# Fitting a minibinder around a tryptophan on a DUF7907 protein

A tryptophan on a β-strand, flanked by loops rich in aromatic residues, marked this site on a DUF7907 domain-containing protein from Dothideomycetidae. The binder was a helical miniprotein of 68 residues. Nothing was measured experimentally: all structures and binding effects here are computational predictions.

Target sequence: MHFSTIVSAFALAGTALAGINTTREYELRTLLKPGQEGKERFNDLWLVASHTGAGLNDGVFYSNRSYAAKGFENATNITQSDGQPFFNQLFDLGGTLPYDLYVQDVNFYAAWEPVRIDGGSGTGGFYMNSSGLQWNSAPSGPAGTDQFGGWLACEWWHGVPQLFAKWNYYDYENPSSCADIDLVPVYI

Starting binder: MTDKELMKILHKLEKIEYESGGNSEEAKKEIEEEIRKFSKEEAKELLEFMRKKAGDFIYKAFEKYLKE

Folding the sequences together gives this model.
């Protein structure tokens, strides 16, 4: 079984790639949201890019920080209401090509979406707040059109938890294999 | 069925997939068993509802059932 609808087209033609920026890199750590008894295994894990193909990775979680993907912000020209730019969430995976955090939109009925770390310059909408990395699903839209419902860590077939996003416009119970988590930046 | 009811059914099937860890022949079988509880007419209604977003295995499981 797989969420085989990978839409990660490499949109490299005709677009200058974002360069790797090492001046303020961070690693993303899970913080389990309160009130989730029996979910401690999802706390204090590190976001890792797990290879699935050429330029394609799942976002997964490991306890060993040495595997953590090094993230950085790449500002966009769309601004939040406070004047700060939304950014592309990019990663420095050791080469010259950045990888982007990408929330898929697999199906119109999907309550939860896979999150990828694929080669590219980003899809925008990311920002930081006191809870860590956030995503606005409609960064150019009117206030209140954002439907991001938070991050999930879910047990997955390859044996480590995997990163997913929730849609806020669905009021469905999480799968029992998942936990609501925050992605907290830890600067290097 | 209403759109809300159709969505609820699809999310129930999606939840089965997640609880199986997303890569299990047993999860595929469980979803196929759930699909077989629908009449062919109900399955057609669900398939028509999904037609905008082809490519996921739930959609393909309904297609397979309707072709039997």
């Amino acid at each position: 079984m797989h969420f085989s609808t990978i839409v990660s087209a490499f949109a490299l033609a005709g677009t200058a790639l974002a360069g790797i920026n090492t001046t303020r890199e961070y690693e993303l750590r899970t913080l389990l949201k309160p009130g989730q008894e029996g979910k401690e295994r999802f706390n204090d894990l590190w976001l890792v890019a797990s290879h699935t193909g050429a330029g394609l990775n799942d976002g997964v979680f490991y306890s060993n920080r040495s595997y953590a993907a090094k993230g950085f912000e790449n500002a966009t020209n769309i601004t939040q209401s406070d004047g700060q730019p939304f950014f592309n969430q990019l990663f420095d995976l050791g080469g010259t090509l950045p990888y982007d955090l990408y929330v898929q939109d697999v199906n119109f009925y999907a309550a939860w979406e896979p999150v990828r770390i694929d080669g590219g310059s980003g899809t925008g909408g990311f920002y930081m707040n006191s809870s860590g990395l956030q995503w606005n699903s409609a960064p150019s839209g009117p206030a209140g059109t954002d439907q991001f419902g938070g991050w999930l860590a879910c047990e997955w077939w390859h044996g480590v938890p995997q990163l997913f996003a929730k849609w806020n416009y669905y009021d469905y119970e999480n799968p029992s294999s998942c936990a609501d988590i925050d992605l907290v930046p830890v600067y290097i | 069925m209403t759109d809300k009811e159709l969505m609820k059914i699809l999310h129930k099937l999606e939840k089965i997939e997640y609880e199986s860890g997303g890569n299990s022949e047993e999860a595929k079988k469980e979803i196929e068993e759930e699909i077989r509880k629908f009449s062919k007419e109900e399955a057609k209604e669900l398939l028509e509802f999904m037609r905008k977003k082809a490519g996921d295995f739930i959609y393909k499981a309904f297609e397979k059932y309707l072709k039997e």

Below, residues numbered above 100 belong to the target and the rest to the binder. Binder helix 1 ran from Tyr109 past Trp112 toward Trp156, while the loop after helix 3 met Asn107, Phe108 and Tyr109. Each round was built on and compared with the current lead, initially the starting binder.

## Round 1: K15S

Lys15, in helix 1, lay against Trp112 and Pro175 and formed a salt bridge with Glu173. The swap to serine was predicted to weaken binding. No reliable pose emerged, but serine was probably too short to replace lysine's packing.

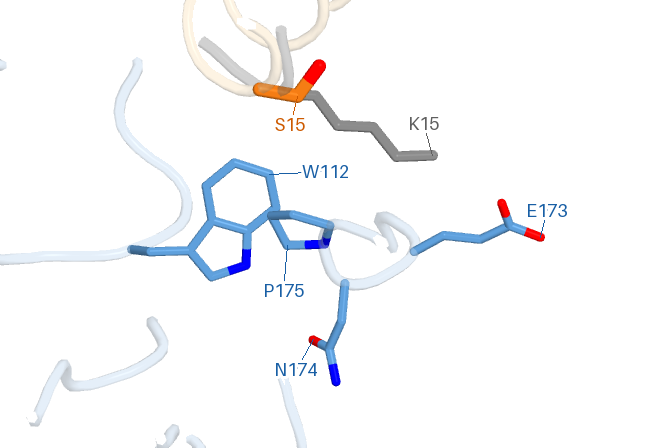
K15S near target Trp112, Glu173 and Pro175, with the old side chain gray, the new one orange and target residues blue. Each close-up shows one of several predicted models, with close polar atoms joined by dashes; some don't hold up in repeat predictions, and the text doesn't count them.

## Round 2: Y18W

Tyr18, also in helix 1, sat in a pocket of Trp112, Cys154, Trp156, Phe164 and Pro175, hydrogen-bonding to the Trp112 backbone. Tryptophan ranked lower. It lost that bond and the Cys154 contact, while binder His11 let go of Tyr109 and Tyr170. The larger ring may have nudged the helix out of place.

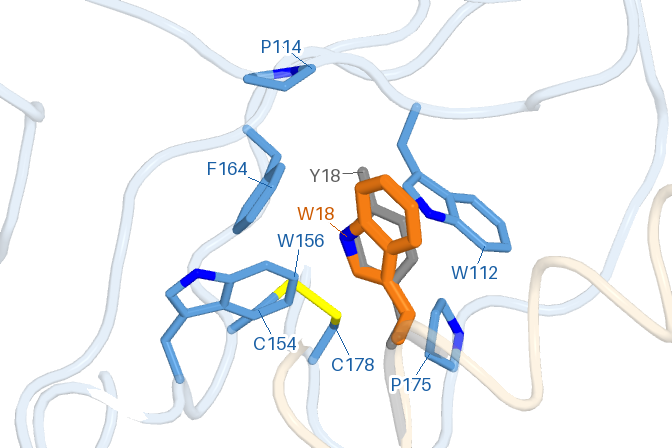
Y18W among target Trp112, Cys154, Trp156, Phe164 and Pro175.

## Round 3: Y18M

The same pocket tyrosine became methionine. Predicted affinity rose, making this the current lead. Met18 gave up the hydrogen bond to Trp112 but kept tyrosine's packing partners and the backbone bond to Ser177, and binder Ile58 gained contact with Tyr109. A flexible hydrophobic chain apparently suited the pocket better than either rigid ring.

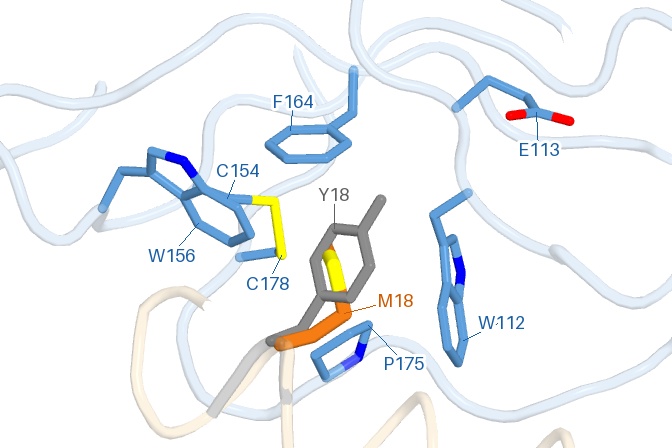
Y18M among target Trp112, Cys154, Trp156, Phe164 and Pro175.

## Round 4: M7L+E14Y+K15P

In helix 1, Met7 touched Phe108, Tyr109 and Tyr170, Glu14 met Ala110 and Trp112 and bonded to the Ala111 backbone, and Lys15 reached Trp112, Glu173 and Pro175. Swapping them together was predicted to be severely damaging. The binder could not be placed with confidence. Proline disrupts helical hydrogen bonding and was the obvious suspect, though its effect was not isolated.

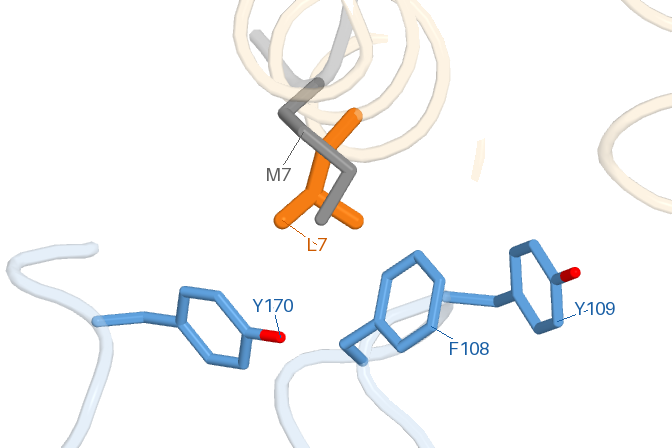
M7L beside target Phe108, Tyr109 and Tyr170.

## Round 5: L6K+E14H+E19D

Along helix 1, Leu6 had no lasting target contact, Glu14 lay along Ala110 to Trp112, and Glu19 touched Pro175 and hydrogen-bonded to Ser176. The combination was predicted to be beneficial, and all three swaps were carried forward.

His14 traded the Ala111 bond for packing against Tyr109, Asp19 preserved glutamate's contacts, and Lys6 stayed off the interface. Binder Arg51 gained a salt bridge to Asp105, while Lys15's bridge to Glu173 became simple packing. Met18 lost Cys154, and Ile58 lost Tyr109. Histidine's ring may have suited its aromatic neighbors, but no single swap could be credited.

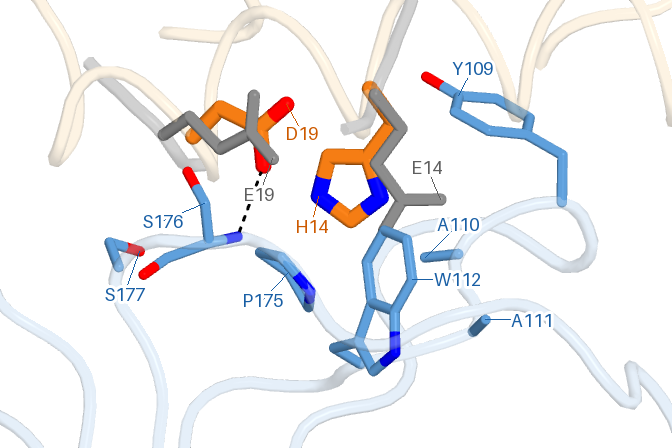
E14H and E19D with target Tyr109, Ala110, Trp112, Pro175 and Ser176.

## Round 6: L10M+K15A+D19E

On the same helix, Leu10 touched Tyr109, Lys15 rested on Trp112 and Glu173, and Asp19 engaged Pro175 and Ser176. Predicted affinity fell sharply. Met10 still met Tyr109, but Ala15 only grazed Trp112 and Pro175, and Glu19 lost the bond to the Ser176 side chain. Together with round 1, this suggested that position 15 needed length, although the other swaps may have contributed.

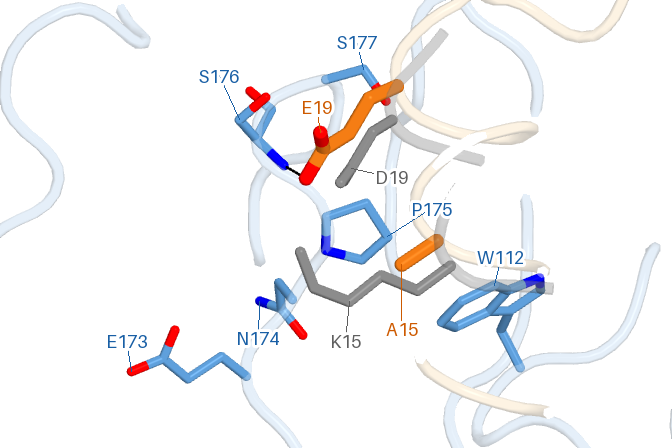
D19E and K15A near target Trp112, Glu173, Pro175 and Ser176.

## Round 7: R51K+K53N

In the loop after helix 3, Arg51 paired with Asp105, bonded through its backbone to Asn107 and touched Phe108. Lys53 met Val106 and bonded to the Asp105 backbone. This variant ranked lower. Lys51 made no persistent contact and Asn53 moved to Tyr109, suggesting that positive charge alone could not reproduce arginine's interactions.

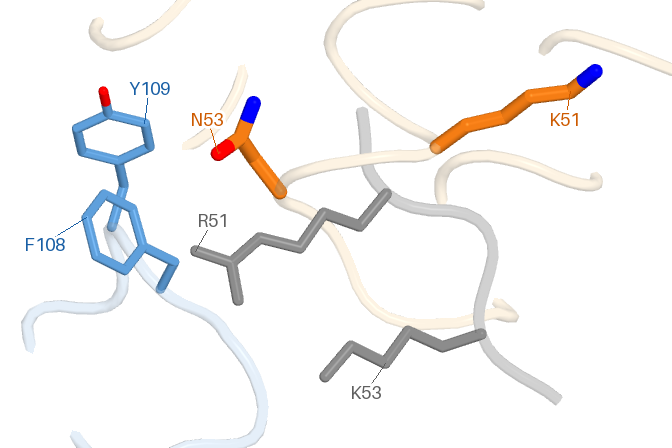
K53N and R51K near target Phe108 and Tyr109, with the old binder overlaid on the new pose.

## Round 8: G21D

Gly21, just past helix 1, shared a backbone-to-backbone hydrogen bond with Trp157. Aspartate was predicted to be strongly deleterious. The bond survived and Asp21 added packing against Trp156, so the contacts did not explain the drop. Perhaps the turn needed glycine's backbone freedom, or a charge was costly beside the aromatic ring.

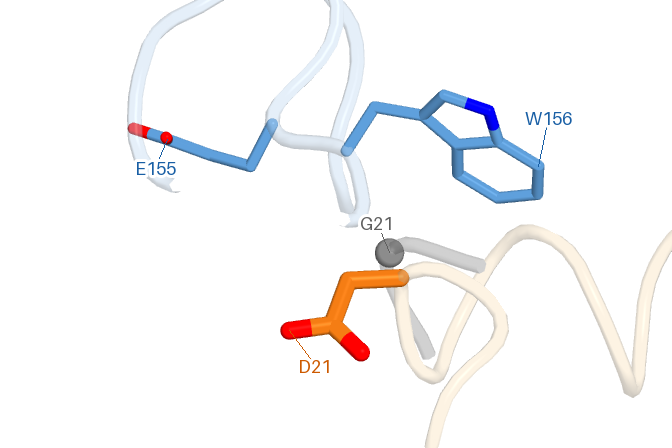
G21D beside target Glu155 and Trp156.

## Round 9: N23P+R51K+K53E

Among these loop residues, Asn23 brushed Trp157, while Arg51 and Lys53 held the stretch from Asp105 to Phe108. The set was predicted to be roughly neutral and was not kept. Neither Pro23 nor Lys51 held a target contact, but Glu53 lay against Asn107 and Phe108 and bonded to the latter's backbone, and Ile58 regained Tyr109. These gains may have offset losing arginine.

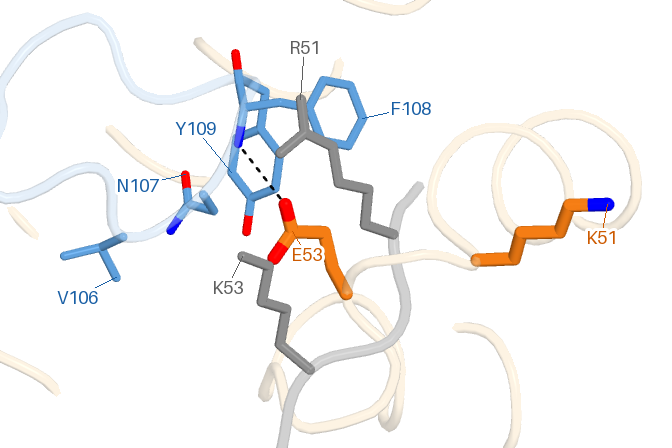
K53E and R51K near target Val106 to Tyr109, with the old binder overlaid on the new pose.

## Round 10: G22V+F49L+R51V

Loop residue Gly22 skimmed Trp156 and Trp157, Phe49 in helix 3 leaned on Phe108, and Arg51 bridged to Asp105. The result ranked far below the current lead. Leu49 and Val51 both touched Phe108, but the salt bridge and Gly21's bond to Trp157 were gone. Either loss could have mattered, and branched Val22 may have strained the turn.

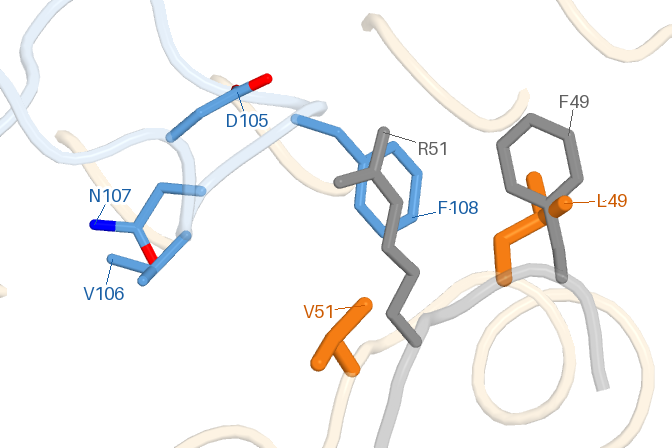
R51V and F49L near target Asp105, Asn107 and Phe108.

## Round 11: S20L+K53N

Ser20, at the end of helix 1, had no regular target partner, and Lys53 engaged Val106 and the Asp105 backbone. The pair was predicted to strengthen binding and became the current lead.

Asn53 hydrogen-bonded to the Val106 backbone, while Leu20 stayed off the target. New packing joined Glu17 to Trp156, Ser24 to Trp157 and Arg51 to Asn107. Leucine may have steadied the helix, and Asn53 may have worked better beside arginine than beside round 7's lysine, but neither swap was tested alone.

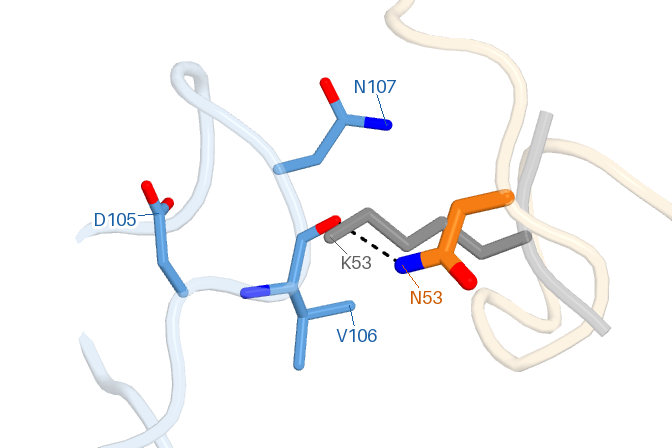
K53N beside target Asp105, Val106 and Asn107.

## Round 12: D56F

Loop residue Asp56 touched Val106 and hydrogen-bonded to Asn107 and Tyr109. With phenylalanine, predicted affinity fell steeply. Phe56 found no stable partner, Phe49 left Phe108, and Gly21 and Ser24 lost Trp157. The ring could not replace the carboxylate's hydrogen bonds, which probably helped orient the whole binder.

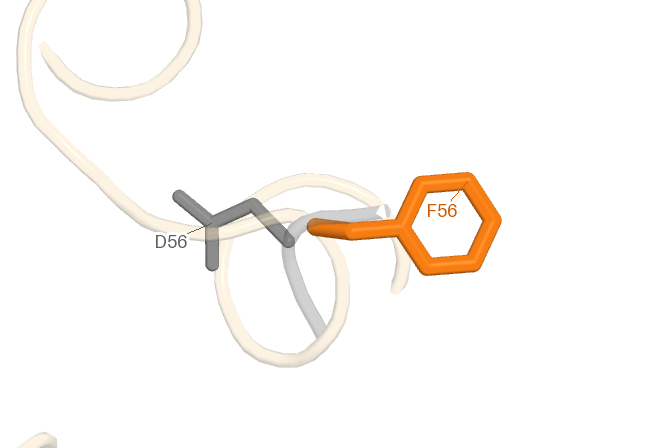
D56F with the old binder overlaid on the new pose and no target residue near enough to draw.

## Round 13: H14R+E17D+R51K

In helix 1, His14 nestled against Tyr109, Ala110 and Trp112, and Glu17 against Trp156. In the loop, Arg51 held Asp105 and Asn107. These swaps were predicted to be highly damaging. Arg14 bonded to the Trp112 backbone but lost histidine's packing, Asp17 scarcely reached Trp156, and Lys51 disengaged. Each position gave something up, so the cost may have been shared.

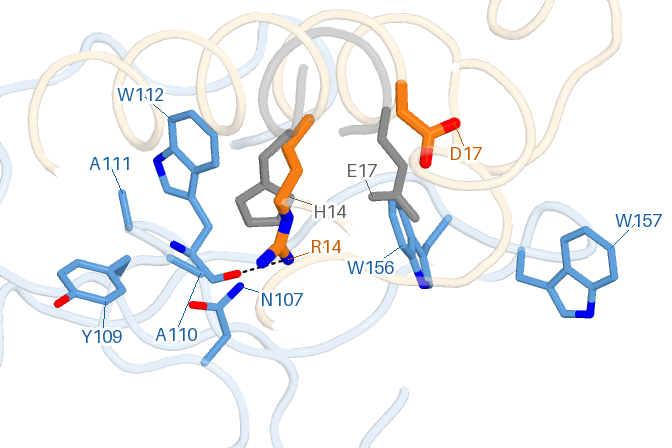
H14R and E17D near target Tyr109, Ala110, Trp112 and Trp156.

## Round 14: M7W+G21D+G22Q

Met7 lay among Phe108, Tyr109 and Tyr170. In the turn, Gly21 bonded to Trp157 and Gly22 brushed Glu155 and Trp156. The variant ranked much lower and gave no trustworthy pose. G21D had been costly alone, so little could be concluded about the other swaps.

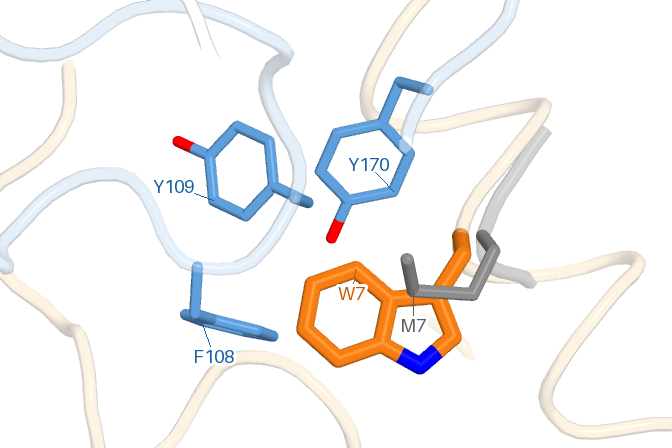
M7W beside target Phe108, Tyr109 and Tyr170.

## Round 15: R51I

Arg51 formed a salt bridge with Asp105, bonded to that residue's backbone and also engaged Asn107. Isoleucine was predicted to weaken binding greatly. Ile51 made no consistent contact, His11 and His14 slipped off Trp112, and Glu17 left Trp156. This single swap suggested that arginine's polar anchor also helped seat helix 1.

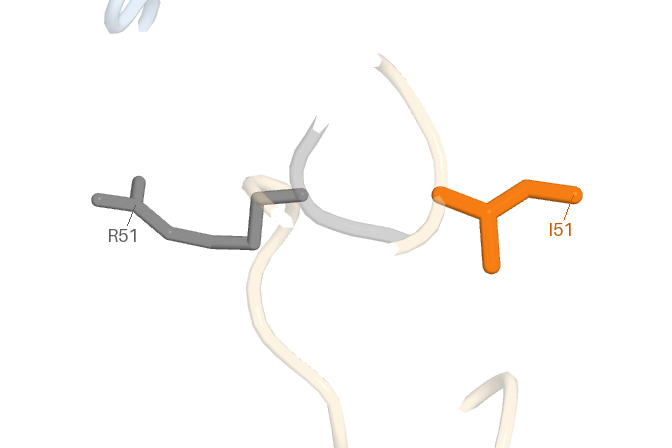
R51I with the old binder overlaid on the new pose and no target residue near enough to draw.

## Round 16: M50F

Met50, in the loop after helix 3, rested on Tyr109. Phenylalanine was predicted to be highly deleterious. It still touched Tyr109, but His11 shifted from Trp112 toward Tyr109 and Ala110, Glu17 lost Trp156, and Ser24 lost Trp157. The rigid ring may have tilted the binder away from these tryptophans.

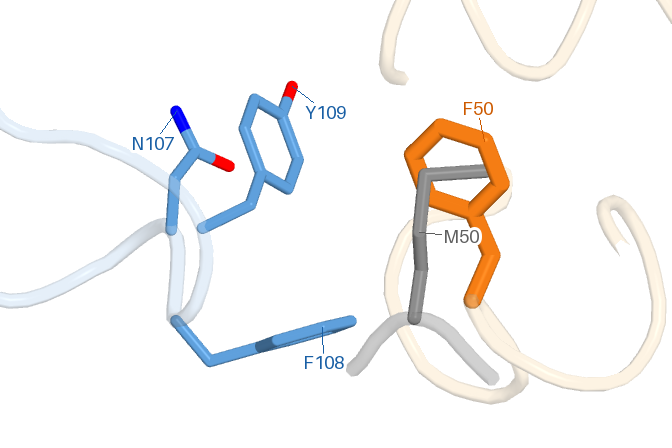
M50F beside target Asn107, Phe108 and Tyr109.

## What the target wanted

The best design came from round 11 and carried L6K+E14H+Y18M+E19D+S20L+K53N. It ranked far higher than the start, with a confidently predicted interface.

Final binder: MTDKEKMKILHKLHKIEMDLGGNSEEAKKEIEEEIRKFSKEEAKELLEFMRKNAGDFIYKAFEKYLKE

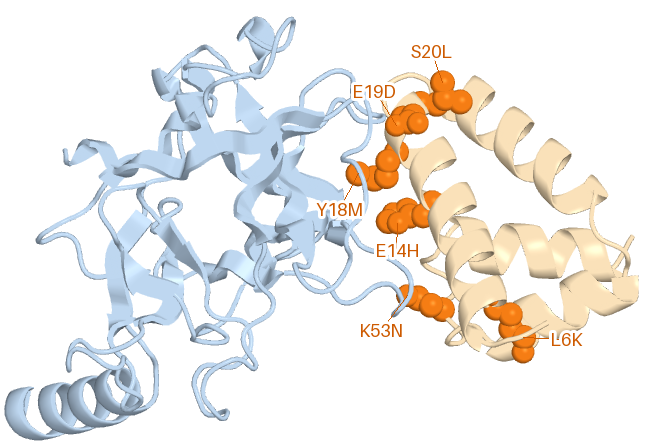
The final complex, with the target pale blue, the binder pale orange and side chains that differ from the start as orange spheres.

On helix 1, the predictions favored flexible, hydrophobic Met18 in the pocket of Trp112, Trp156, Phe164 and Pro175, with long Lys15 lying across Trp112. His11 and His14 also packed against that tryptophan, and Asp19 hydrogen-bonded to Ser176, although His14 and Asp19 were favored only as part of a group. Just beyond the helix, glycine was preferred to aspartate at position 21, where the backbone paired with Trp157.

Around Phe108 and Tyr109, the best model placed hydrophobic Met7, Leu10, Phe49, Met50 and Ile58. The neighboring stretch took polar partners: Arg51 for Asp105, Asn53 for the Val106 backbone, and Asp56 for Asn107 and Tyr109.

The predictions argued against short residues at 15, tryptophan at 18, phenylalanine at 50, and hydrophobic replacements at 51 or 56. Even lysine never reproduced Arg51's contacts, and it was tolerated only alongside N23P+K53E.